# Shaping a nanobody against a Chitinophagales zinc protease

The target is a protein from Chitinophagales annotated as an ATP-dependent zinc protease, possibly just one domain of it. Its site consists largely of strands, bordered by helices and loops, and mixes hydrophobic with charged side chains. The binder is a 120-residue nanobody. Every structure and binding outcome here is computed by prediction, not measured.

Target sequence: MKKDFRHIIGRTDKVDFPELDLYNIEAKIDSGAYTSSIHCENVMAFYSQNDHYVSFTIYDKEMPITKEGKVFASKQVKNSFGQIEYRYSINTVINLFGENYIIELALTNRSSMKFPVLLGRKLLRDHFIVDVTRQNLSYREKIKKQVNAEKPYKPGTKKDRLQ

Starting nanobody: QVQLQESGGGLVQPGGSLRLSCAASGSVLSIWTAGWYRQAPGKQREQVATINVDGRTKYADSVKGRFTISRDNAKNTVYLQMNSLKPEDTAVYYCNALAQVSPNRAEESWGQGTQVTVSS

Structure prediction before any mutation:
């Protein structure tokens, strides 16, 4: 049985979603939420060739970018006016500390744009210990590693993903 | 761990075709984004083609219309069909893939490379 190794993660970070082509996105650790979320607008579900997809618009430095993904989960919710609404999620990949995790992202409209991404307990459990006194620990490690890896590319070398 | 094994390289005349295969083995549940890269002697490695988990593709301008990337998820295999080959396509071709190795983790891996030589 392998020993679990957990990273220390701060209260906030800048994170990468390589499958979405999103890099250095502001994220807040939200241990009060189970499922992670990303701020987006214009969430519209549709079917294409018998698969269930969702279209959504996210903001990268205030630039709207429309993405599509396969629906992972859909859930009925009741808003404060008693109306039924549907909430959708996707699965994608998040890179933290140079490691790739499968993450479920709920597609939500949030009032705060400072941290478009909230990272919940589904991701954090078994992988991270939260240190609320720290921030940007994964980002700082990424920048340090990229400076050290400026040698010419060879087979097996990770791609350079710095902005 | 994940191993990528490339095959299908070789010597071919200009105008010919080759099909490269990249099979993932080891503890692999699924393949996410995968791609083909190439490096000619004395040149930087360049992206040739990629395919995302949803099947969306991207191509370098130099190969559009001639090369086609595809995937077979049941076999955890990625292909590059190369048609209308030119001497300028001569390079070592590398497969890269992001492989899901457990319910919540993925690993990036590279193949060892396969030589493609286009010469009369």
């Amino acid at each position: 049985m392998k020993k679990d190794f957990r990273h220390i993660i701060g209260r906030t970070d800048k994170v990468d979603f390589p499958e979405l082509d999103l890099y250095n996105i502001e994220a807040k650790i939200d241990s009060g939420a189970y499922t992670s979320s990303i701020h987006c607008e214009n969430v519209m579900a549709f079917y294409s060739q018998n698969d269930h997809y969702v279209s959504f618009t996210i903001y990268d430095k205030e630039m709207p970018i429309t993405k599509e993904g396969k629906v992972f989960a859909s859930k009925q919710v009741k808003n404060s006016f008693g109306q039924i609404e549907y909430r959708y999620s996707i699965n994608t990949v998040i890179n933290l500390f140079g490691e790739n995790y499968i993450i479920e992202l709920a597609l939500t409209n949030r009032s705060s744009m400072k941290f478009p991404v909230l990272l919940g307990r589904k991701l954090l459990r078994d992988h991270f210990i939260v240190d609320v006194t720290r921030q940007n620990l994964s980002y700082r490690e990424k920048i340090k590693k990229q400076v050290n890896a400026e040698k010419p590319y060879k087979p097996g070398t990770k791609k350079d993903r710095l902005q | 761990q994940v191993q990528l094994q490339e095959s299908g390289g070789g010597l071919v005349q200009p105008g010919g075709s080759l099909r490269l295969s990249c099979a993932a083995s080891g503890s692999v549940l699924s393949i996410w984004t995968a791609g083909w890269y190439r490096q000619a002697p004395g040149k930087q490695r360049e992206q040739v083609a990629t395919i995302n988990v949803d099947g969306r593709t991207k191509y370098a301008d130099s190969v559009k219309g001639r090369f086609t990337i595809s995937r077979d998820n049941a076999k955890n295999t990625v292909y590059l069909q190369m048609n209308s080959l030119k001497p300028e396509d001569t390079a070592v071709y590398y497969c890269n893939a992001l492989a899901q190795v457990s319910p919540n983790r993925a690993e990036e891996s590279w193949g060892q490379g396969t030589q493609v030589t286009v010469s009369s």

Numbering runs sequentially along each chain, without an antibody numbering scheme. At the start, the binder's CDR3 loop lies along the target strand from Glu99 to Ile102, held by backbone hydrogen bonds. CDR1 meets target Glu19 and Val93, while CDR2 forms salt bridges with target Asp21 and Glu68. All replacements are in the binder, and each design is built on and compared with the working design, the best so far.

## 1. Ala106 to Leu

Replacing Ala106 with Leu in CDR3 has a positive predicted effect. Alanine offers only a backbone hydrogen bond to target Asn100. Leucine keeps it and also packs against target Val93, Asn100 and Ile102, probably covering hydrophobic surface that a methyl group cannot reach. The pose shifts: binder Trp32 now hydrogen-bonds to target Glu19, Thr33 lets go of it, and Asp54 meets target Lys70. This becomes the working design.

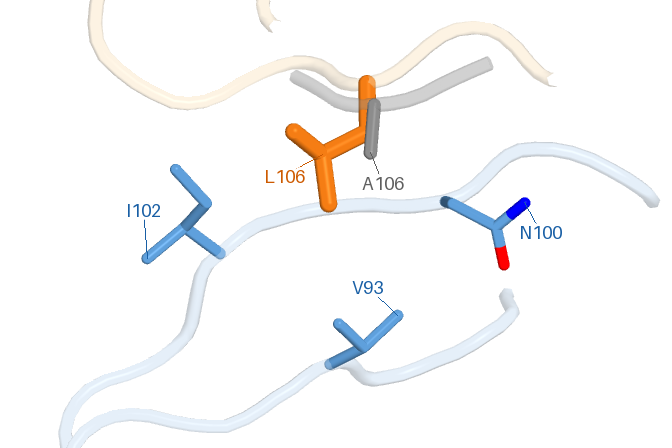
Ala106 to Leu beside target Val93, Asn100 and Ile102, with the old side chain gray, the new one orange and the target blue. Only one of the repeated predictions is pictured each time, with dashes for its possible hydrogen bonds; the description keeps to bonds found in a majority of the models.

## 2. Asn104 to Lys, Arg105 to Lys, Leu106 to Tyr

With Asn104 to Lys, Arg105 to Lys and Leu106 to Tyr, the predicted effect is strongly negative. The original CDR3 residues hydrogen-bond to target Asn100, Ile102 and His127 and form a salt bridge with Glu99. The variant has no reliable pose. Tyrosine may be too bulky for leucine's place, but no single replacement can be blamed.

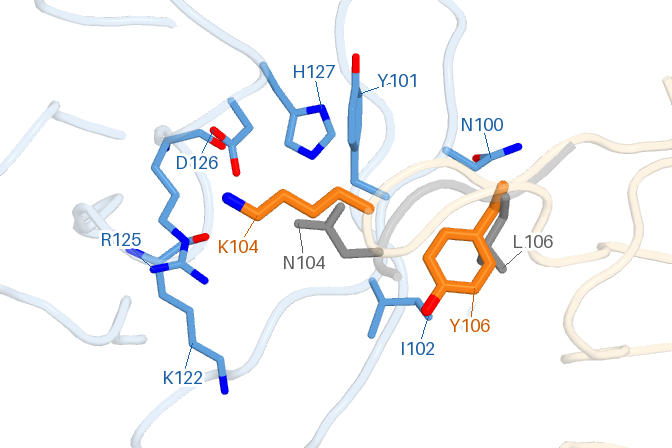
Asn104 to Lys and Leu106 to Tyr, laid onto the earlier pose, near target Asn100, Ile102 and His127.

## 3. Asp54 to Trp, Arg56 to Tyr, Gln100 to Tyr

Asp54 to Trp and Arg56 to Tyr in CDR2, with Gln100 to Tyr in CDR3, give a large negative predicted effect. Beforehand, Asp54 touches target Lys70, Arg56 pairs with target Glu68, and Gln100 rests on target Ile102. Afterwards the binder cannot be placed with confidence, perhaps because the aromatic rings crowd the interface.

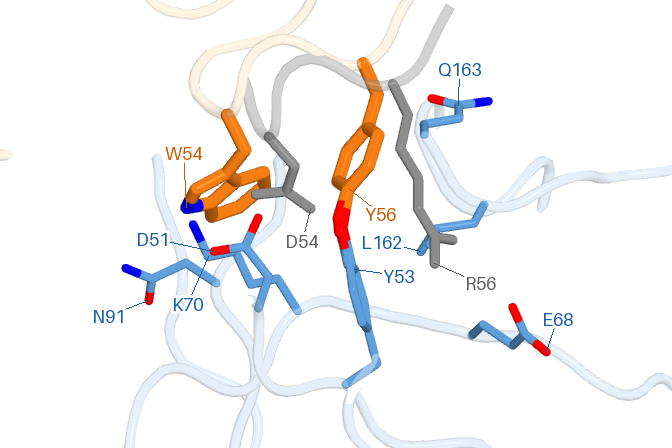
Arg56 to Tyr and Asp54 to Trp near target Tyr53, Glu68 and Lys70.

## 4. Asn104 to Gln, Arg105 to Lys

The predicted effect of Asn104 to Gln with Arg105 to Lys is positive. Glutamine retains the backbone bond to target Ile102 and the packing on His127. One carbon longer, it trades a hydrogen bond with His127 for one with the backbone of target Lys122. Lysine preserves the contacts with target Glu99 and Tyr101 and also reaches His127. Either could contribute, and both enter the working design.

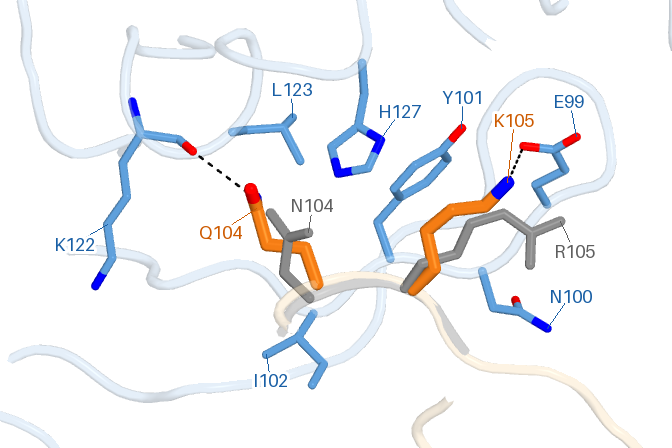
Asn104 to Gln and Arg105 to Lys with target Glu99, Tyr101, Lys122 and His127.

## 5. Asp54 to Pro, Leu98 to Phe, Ser102 to Thr

Combining Asp54 to Pro, Leu98 to Phe and Ser102 to Thr has a sharply negative predicted effect. The pose moves. Proline keeps contact with target Lys70 and adds Tyr53, but in CDR3 phenylalanine only grazes target Asn100, where leucine packed, and threonine loses serine's faint touch on target His127. Proline's rigidity or the ring's bulk may disturb the loops.

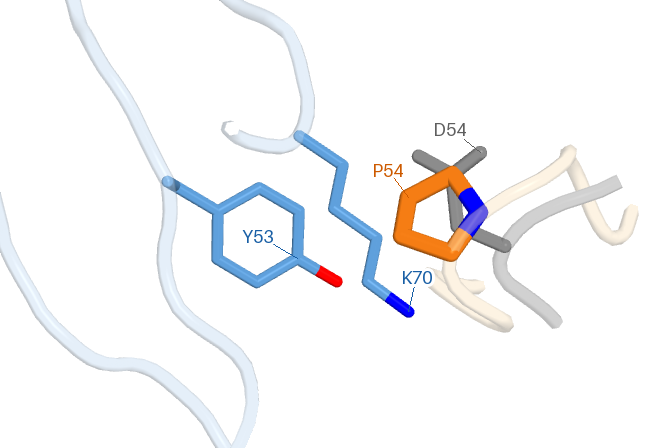
Asp54 to Pro beside target Tyr53 and Lys70.

## 6. Val53 to His

Val53 to His in CDR2 leaves the prediction essentially unchanged. Valine has no stable contact, and histidine merely brushes target Glu19 and Asn91, apparently too lightly to matter. The working design keeps valine.

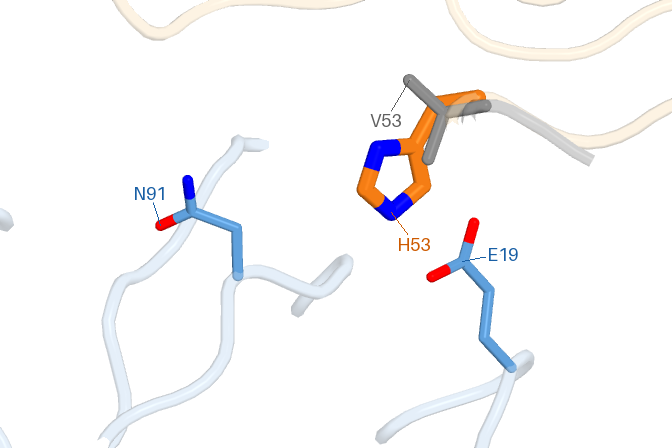
Val53 to His near target Glu19 and Asn91.

## 7. Thr33 to Ser, Thr50 to Ser, Asp54 to Asn

Thr33 to Ser in CDR1, with Thr50 to Ser and Asp54 to Asn in CDR2, produces a positive predicted effect. Local changes are small: Ser33 loses a marginal contact with target Glu19, Ser50 skims target Leu162, and Asn54 still lies against target Lys70. However, the pose shifts, bringing binder Gln47 and Lys58 against Leu162 and Gln163 at the target's C-terminus. The smaller serines may permit this resettling. All three replacements are carried forward.

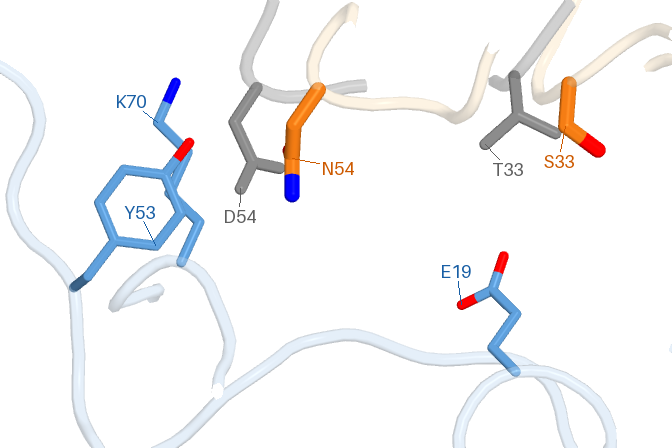
Asp54 to Asn and Thr33 to Ser with target Glu19, Tyr53 and Lys70.

## 8. Lys58 to Asn, Val101 to Ile

For Lys58 to Asn in CDR2 and Val101 to Ile in CDR3, the predicted effect is neutral. The shorter asparagine loses lysine's packing and hydrogen bond with target Gln163, and binder Gln47 releases target Leu162. Position 101 has no lasting contact either way. The C-terminal contacts thus seem dispensable, which weakens them as an explanation for design 7. Neither replacement is kept.

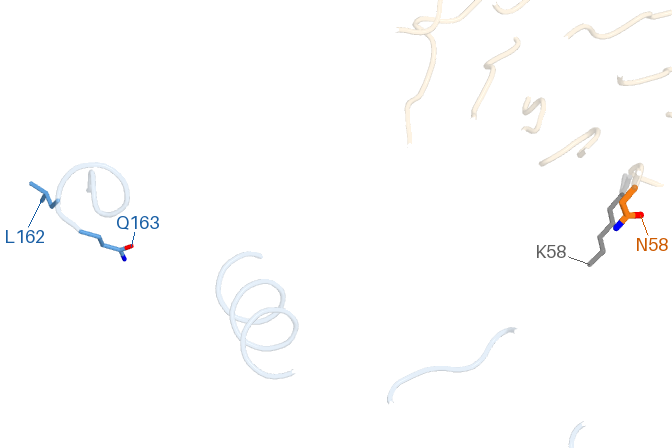
Lys58 to Asn near target Leu162 and Gln163.

## 9. Asn54 to Asp, Tyr59 to His

Asn54 to Asp and Tyr59 to His, both in CDR2, make little predicted difference. Aspartate packs on target Lys70 as asparagine does, without forming a salt bridge. Histidine loses tyrosine's glancing contact with target Leu162. Negative charge at 54 seems to add nothing, and the working design stands.

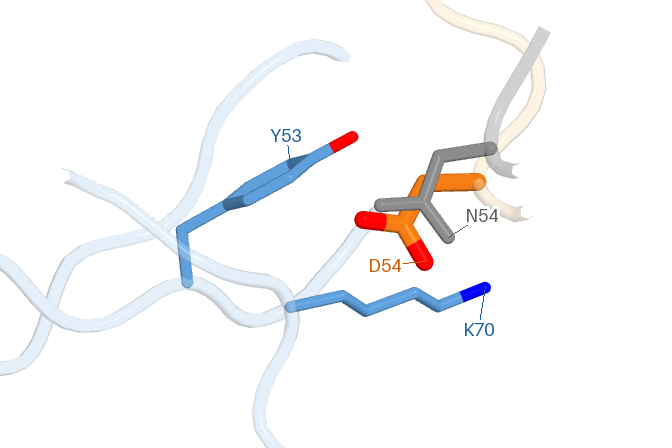
Asn54 to Asp beside target Tyr53 and Lys70.

## 10. Arg56 to Lys, Leu106 to Ile

The pair Arg56 to Lys and Leu106 to Ile has a strongly negative predicted effect. Arginine by now only brushes target Glu68, and lysine makes no stable contact. Isoleucine still meets target Asn100 and Ile102 but misses Val93. Its branch sits closer to the backbone than leucine's, so poorer fit is a plausible cause, though the replacements are not separated.

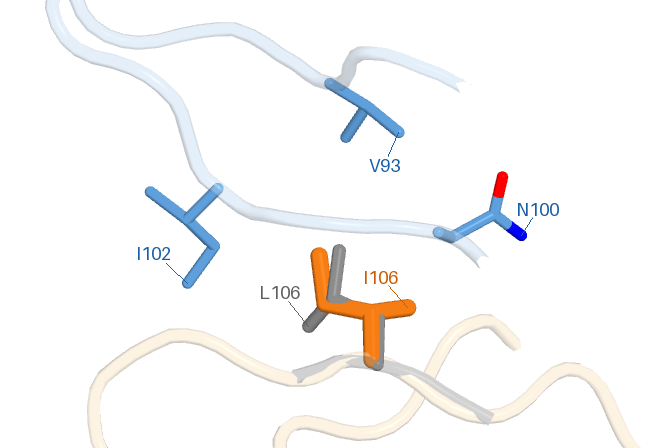
Leu106 to Ile with target Val93, Asn100 and Ile102.

## 11. Asn54 to Asp, Lys105 to Arg, Leu106 to Ala

Restoring three starting residues, through Asn54 to Asp, Lys105 to Arg and Leu106 to Ala, has a large negative predicted effect. Asp54 gains a hydrogen bond to the backbone of target Lys70, while Arg105 loses target His127. Alanine gives up all of leucine's packing, and binder Trp32 and Gln104 lose their hydrogen bonds to target Glu19 and Lys122. Given design 1, removing leucine is the likeliest cause.

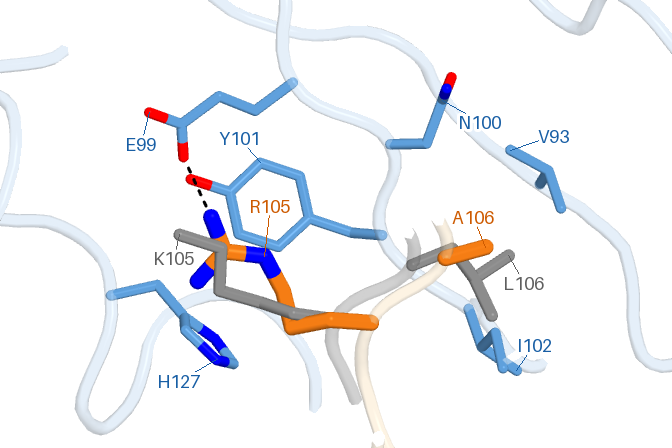
Lys105 to Arg and Leu106 to Ala with target Val93, Glu99, Ile102 and His127.

## 12. Tyr59 to Asn

With Tyr59 to Asn, the predicted effect is negligible. Both side chains only skim target Leu162, suggesting that this edge position needs no aromatic ring. Tyrosine stays.

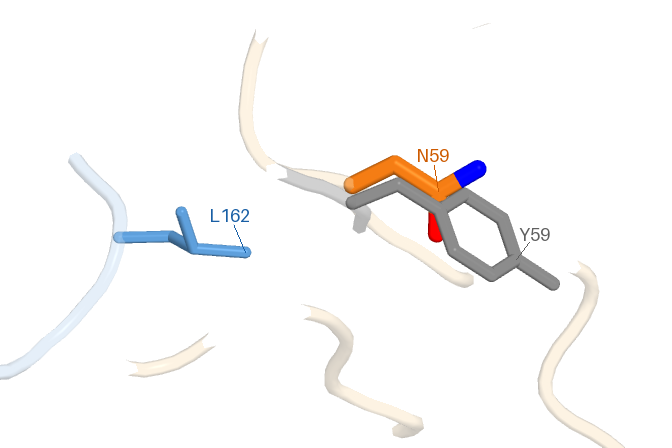
Tyr59 to Asn near target Leu162.

## 13. Asn54 to Arg, Tyr59 to Phe, Lys105 to Gln

The predicted effect is strongly negative for Asn54 to Arg, Tyr59 to Phe and Lys105 to Gln. Arginine still contacts target Lys70, placing like charges together, and phenylalanine keeps the light touch on target Leu162. Glutamine retains packing on target Tyr101 and His127 but cannot form the salt bridge to Glu99. Either charge change might matter, and this design cannot distinguish them.

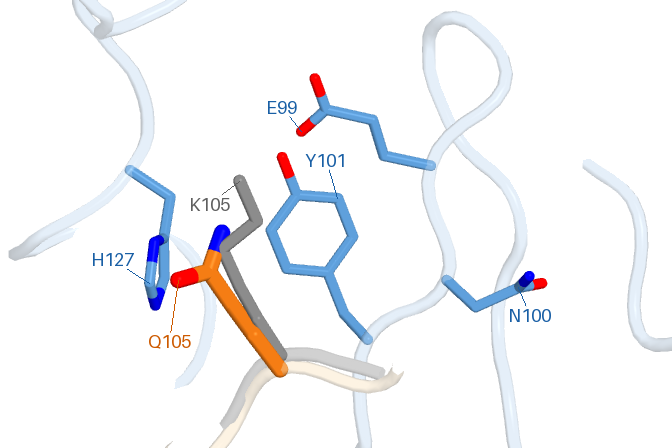
Lys105 to Gln with target Glu99, Tyr101 and His127.

## 14. Trp32 to Phe

On its own, Trp32 to Phe in CDR1 has a strongly negative predicted effect. Phenylalanine still packs on target Val93 and Ile102 and adds Thr92, but lacks the ring NH that can hydrogen-bond to target Glu19. Binder Ser33 takes up a bond to Glu19 without rescuing the design. The site probably favors tryptophan's combination of a broad ring and a donor.

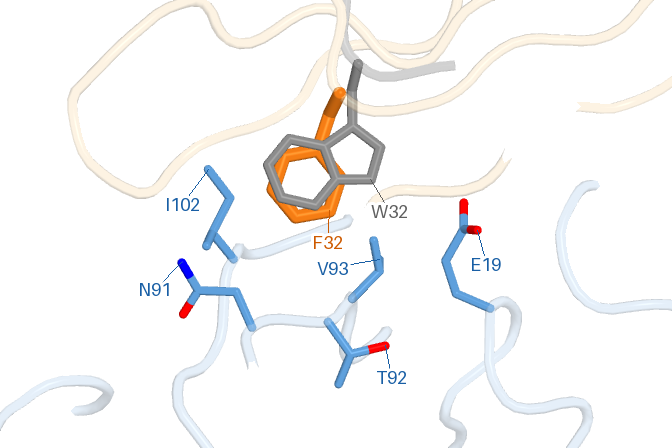
Trp32 to Phe among target Glu19, Thr92, Val93 and Ile102.

## 15. Lys105 to Arg

Lys105 to Arg alone has a neutral predicted effect. Arginine reproduces the salt bridge to target Glu99 and the packing on Tyr101 and His127. This points to Gln104 as the likelier source of the gain in design 4. Lysine is retained.

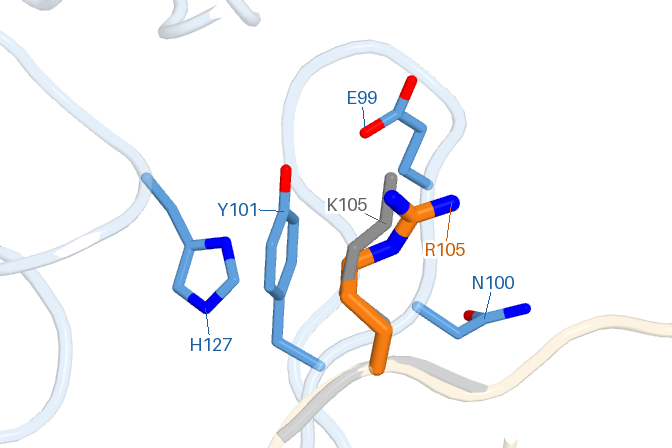
Lys105 to Arg with target Glu99, Tyr101 and His127.

## 16. Lys105 to Leu

The prediction hardly moves with Lys105 to Leu, which is not adopted. Leucine loses the salt bridge to target Glu99 and the contact with His127, keeping only Tyr101. Packing on that ring may therefore matter more than charge. The lost salt bridge alone is unlikely to explain design 13, which makes Arg54 more suspect.

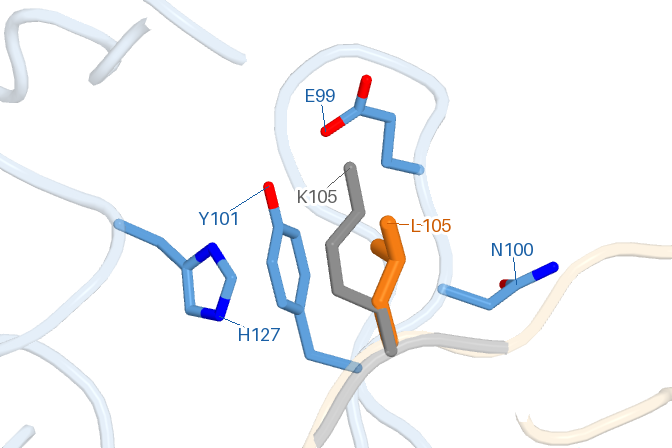
Lys105 to Leu with target Glu99, Tyr101 and His127.

## 17. Trp32 to Arg, Leu98 to Phe

Together, Trp32 to Arg and Leu98 to Phe have a negative predicted effect. Arginine forms a salt bridge with target Glu19, hydrogen-bonds to Asn91 and keeps Val93, but loses tryptophan's packing on Ile102. Phenylalanine again loosens the contact with target Asn100. The added polar bonds apparently do not offset the lost packing, though either replacement could be responsible.

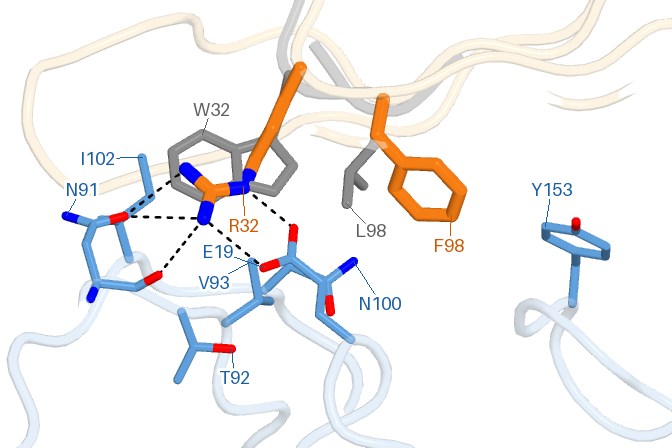
Trp32 to Arg and Leu98 to Phe with target Glu19, Asn91, Val93, Asn100 and Ile102.

## 18. Pro103 to Tyr, Gln104 to Lys, Lys105 to Ser

Pro103 to Tyr, Gln104 to Lys and Lys105 to Ser bring a large negative predicted effect. The original CDR3 stretch engages target Glu99, Tyr101, Ile102, Lys122 and His127, whereas the variant finds no dependable pose. Losing proline may loosen the loop, and Lys104, also present in design 2, may be repelled near target Lys122. Neither idea is tested alone.

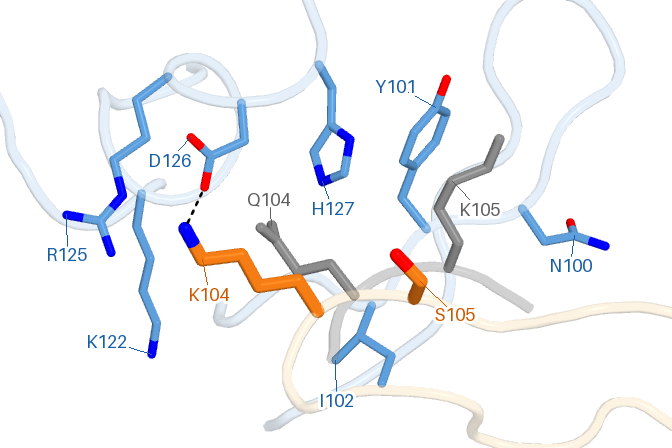
Gln104 to Lys and Lys105 to Ser near target Tyr101, Ile102, Lys122 and His127.

## What the target wants from a binder

Design 7 is the best overall, with a confidently modelled interface and a far better prediction than the start. It carries Ser33, Ser50, Asn54, Gln104, Lys105 and Leu106.

Final nanobody: QVQLQESGGGLVQPGGSLRLSCAASGSVLSIWSAGWYRQAPGKQREQVASINVNGRTKYADSVKGRFTISRDNAKNTVYLQMNSLKPEDTAVYYCNALAQVSPQKLEESWGQGTQVTVSS

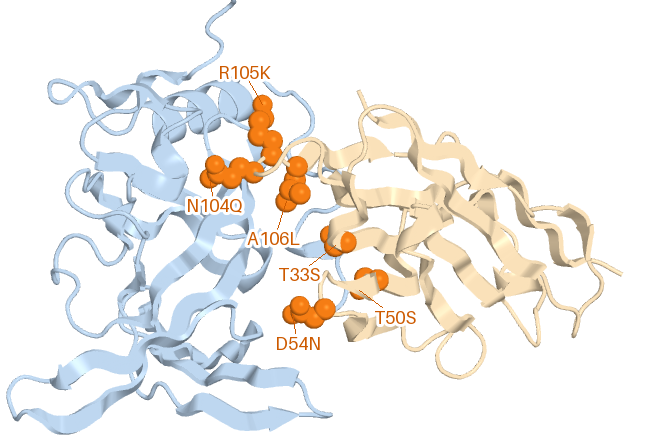
The final complex, with the target pale blue, the binder pale orange and side chains that differ from the start as orange spheres.

The predictions favor a binder that covers target Val93 and Ile102 with Trp32 and Leu106, while Trp32 also hydrogen-bonds to target Glu19. CDR3 pairs its backbone with target Asn100 and Ile102 through positions 106 and 104. Glutamine is favored at 104, where it reaches the backbone of target Lys122. Position 105 accepts Lys, Arg or Leu, each of which packs on target Tyr101. Asn or Asp suits position 54, while 53, 58, 59 and 101 tolerate the replacements tried.

The predictions most clearly disfavor Phe at 32 and Ala at 106. With less certainty, since these appear only in combinations, they also argue against Arg at 32, Ile or Tyr at 106, Lys at 104, Phe at 98, and Trp, Pro or Arg at 54.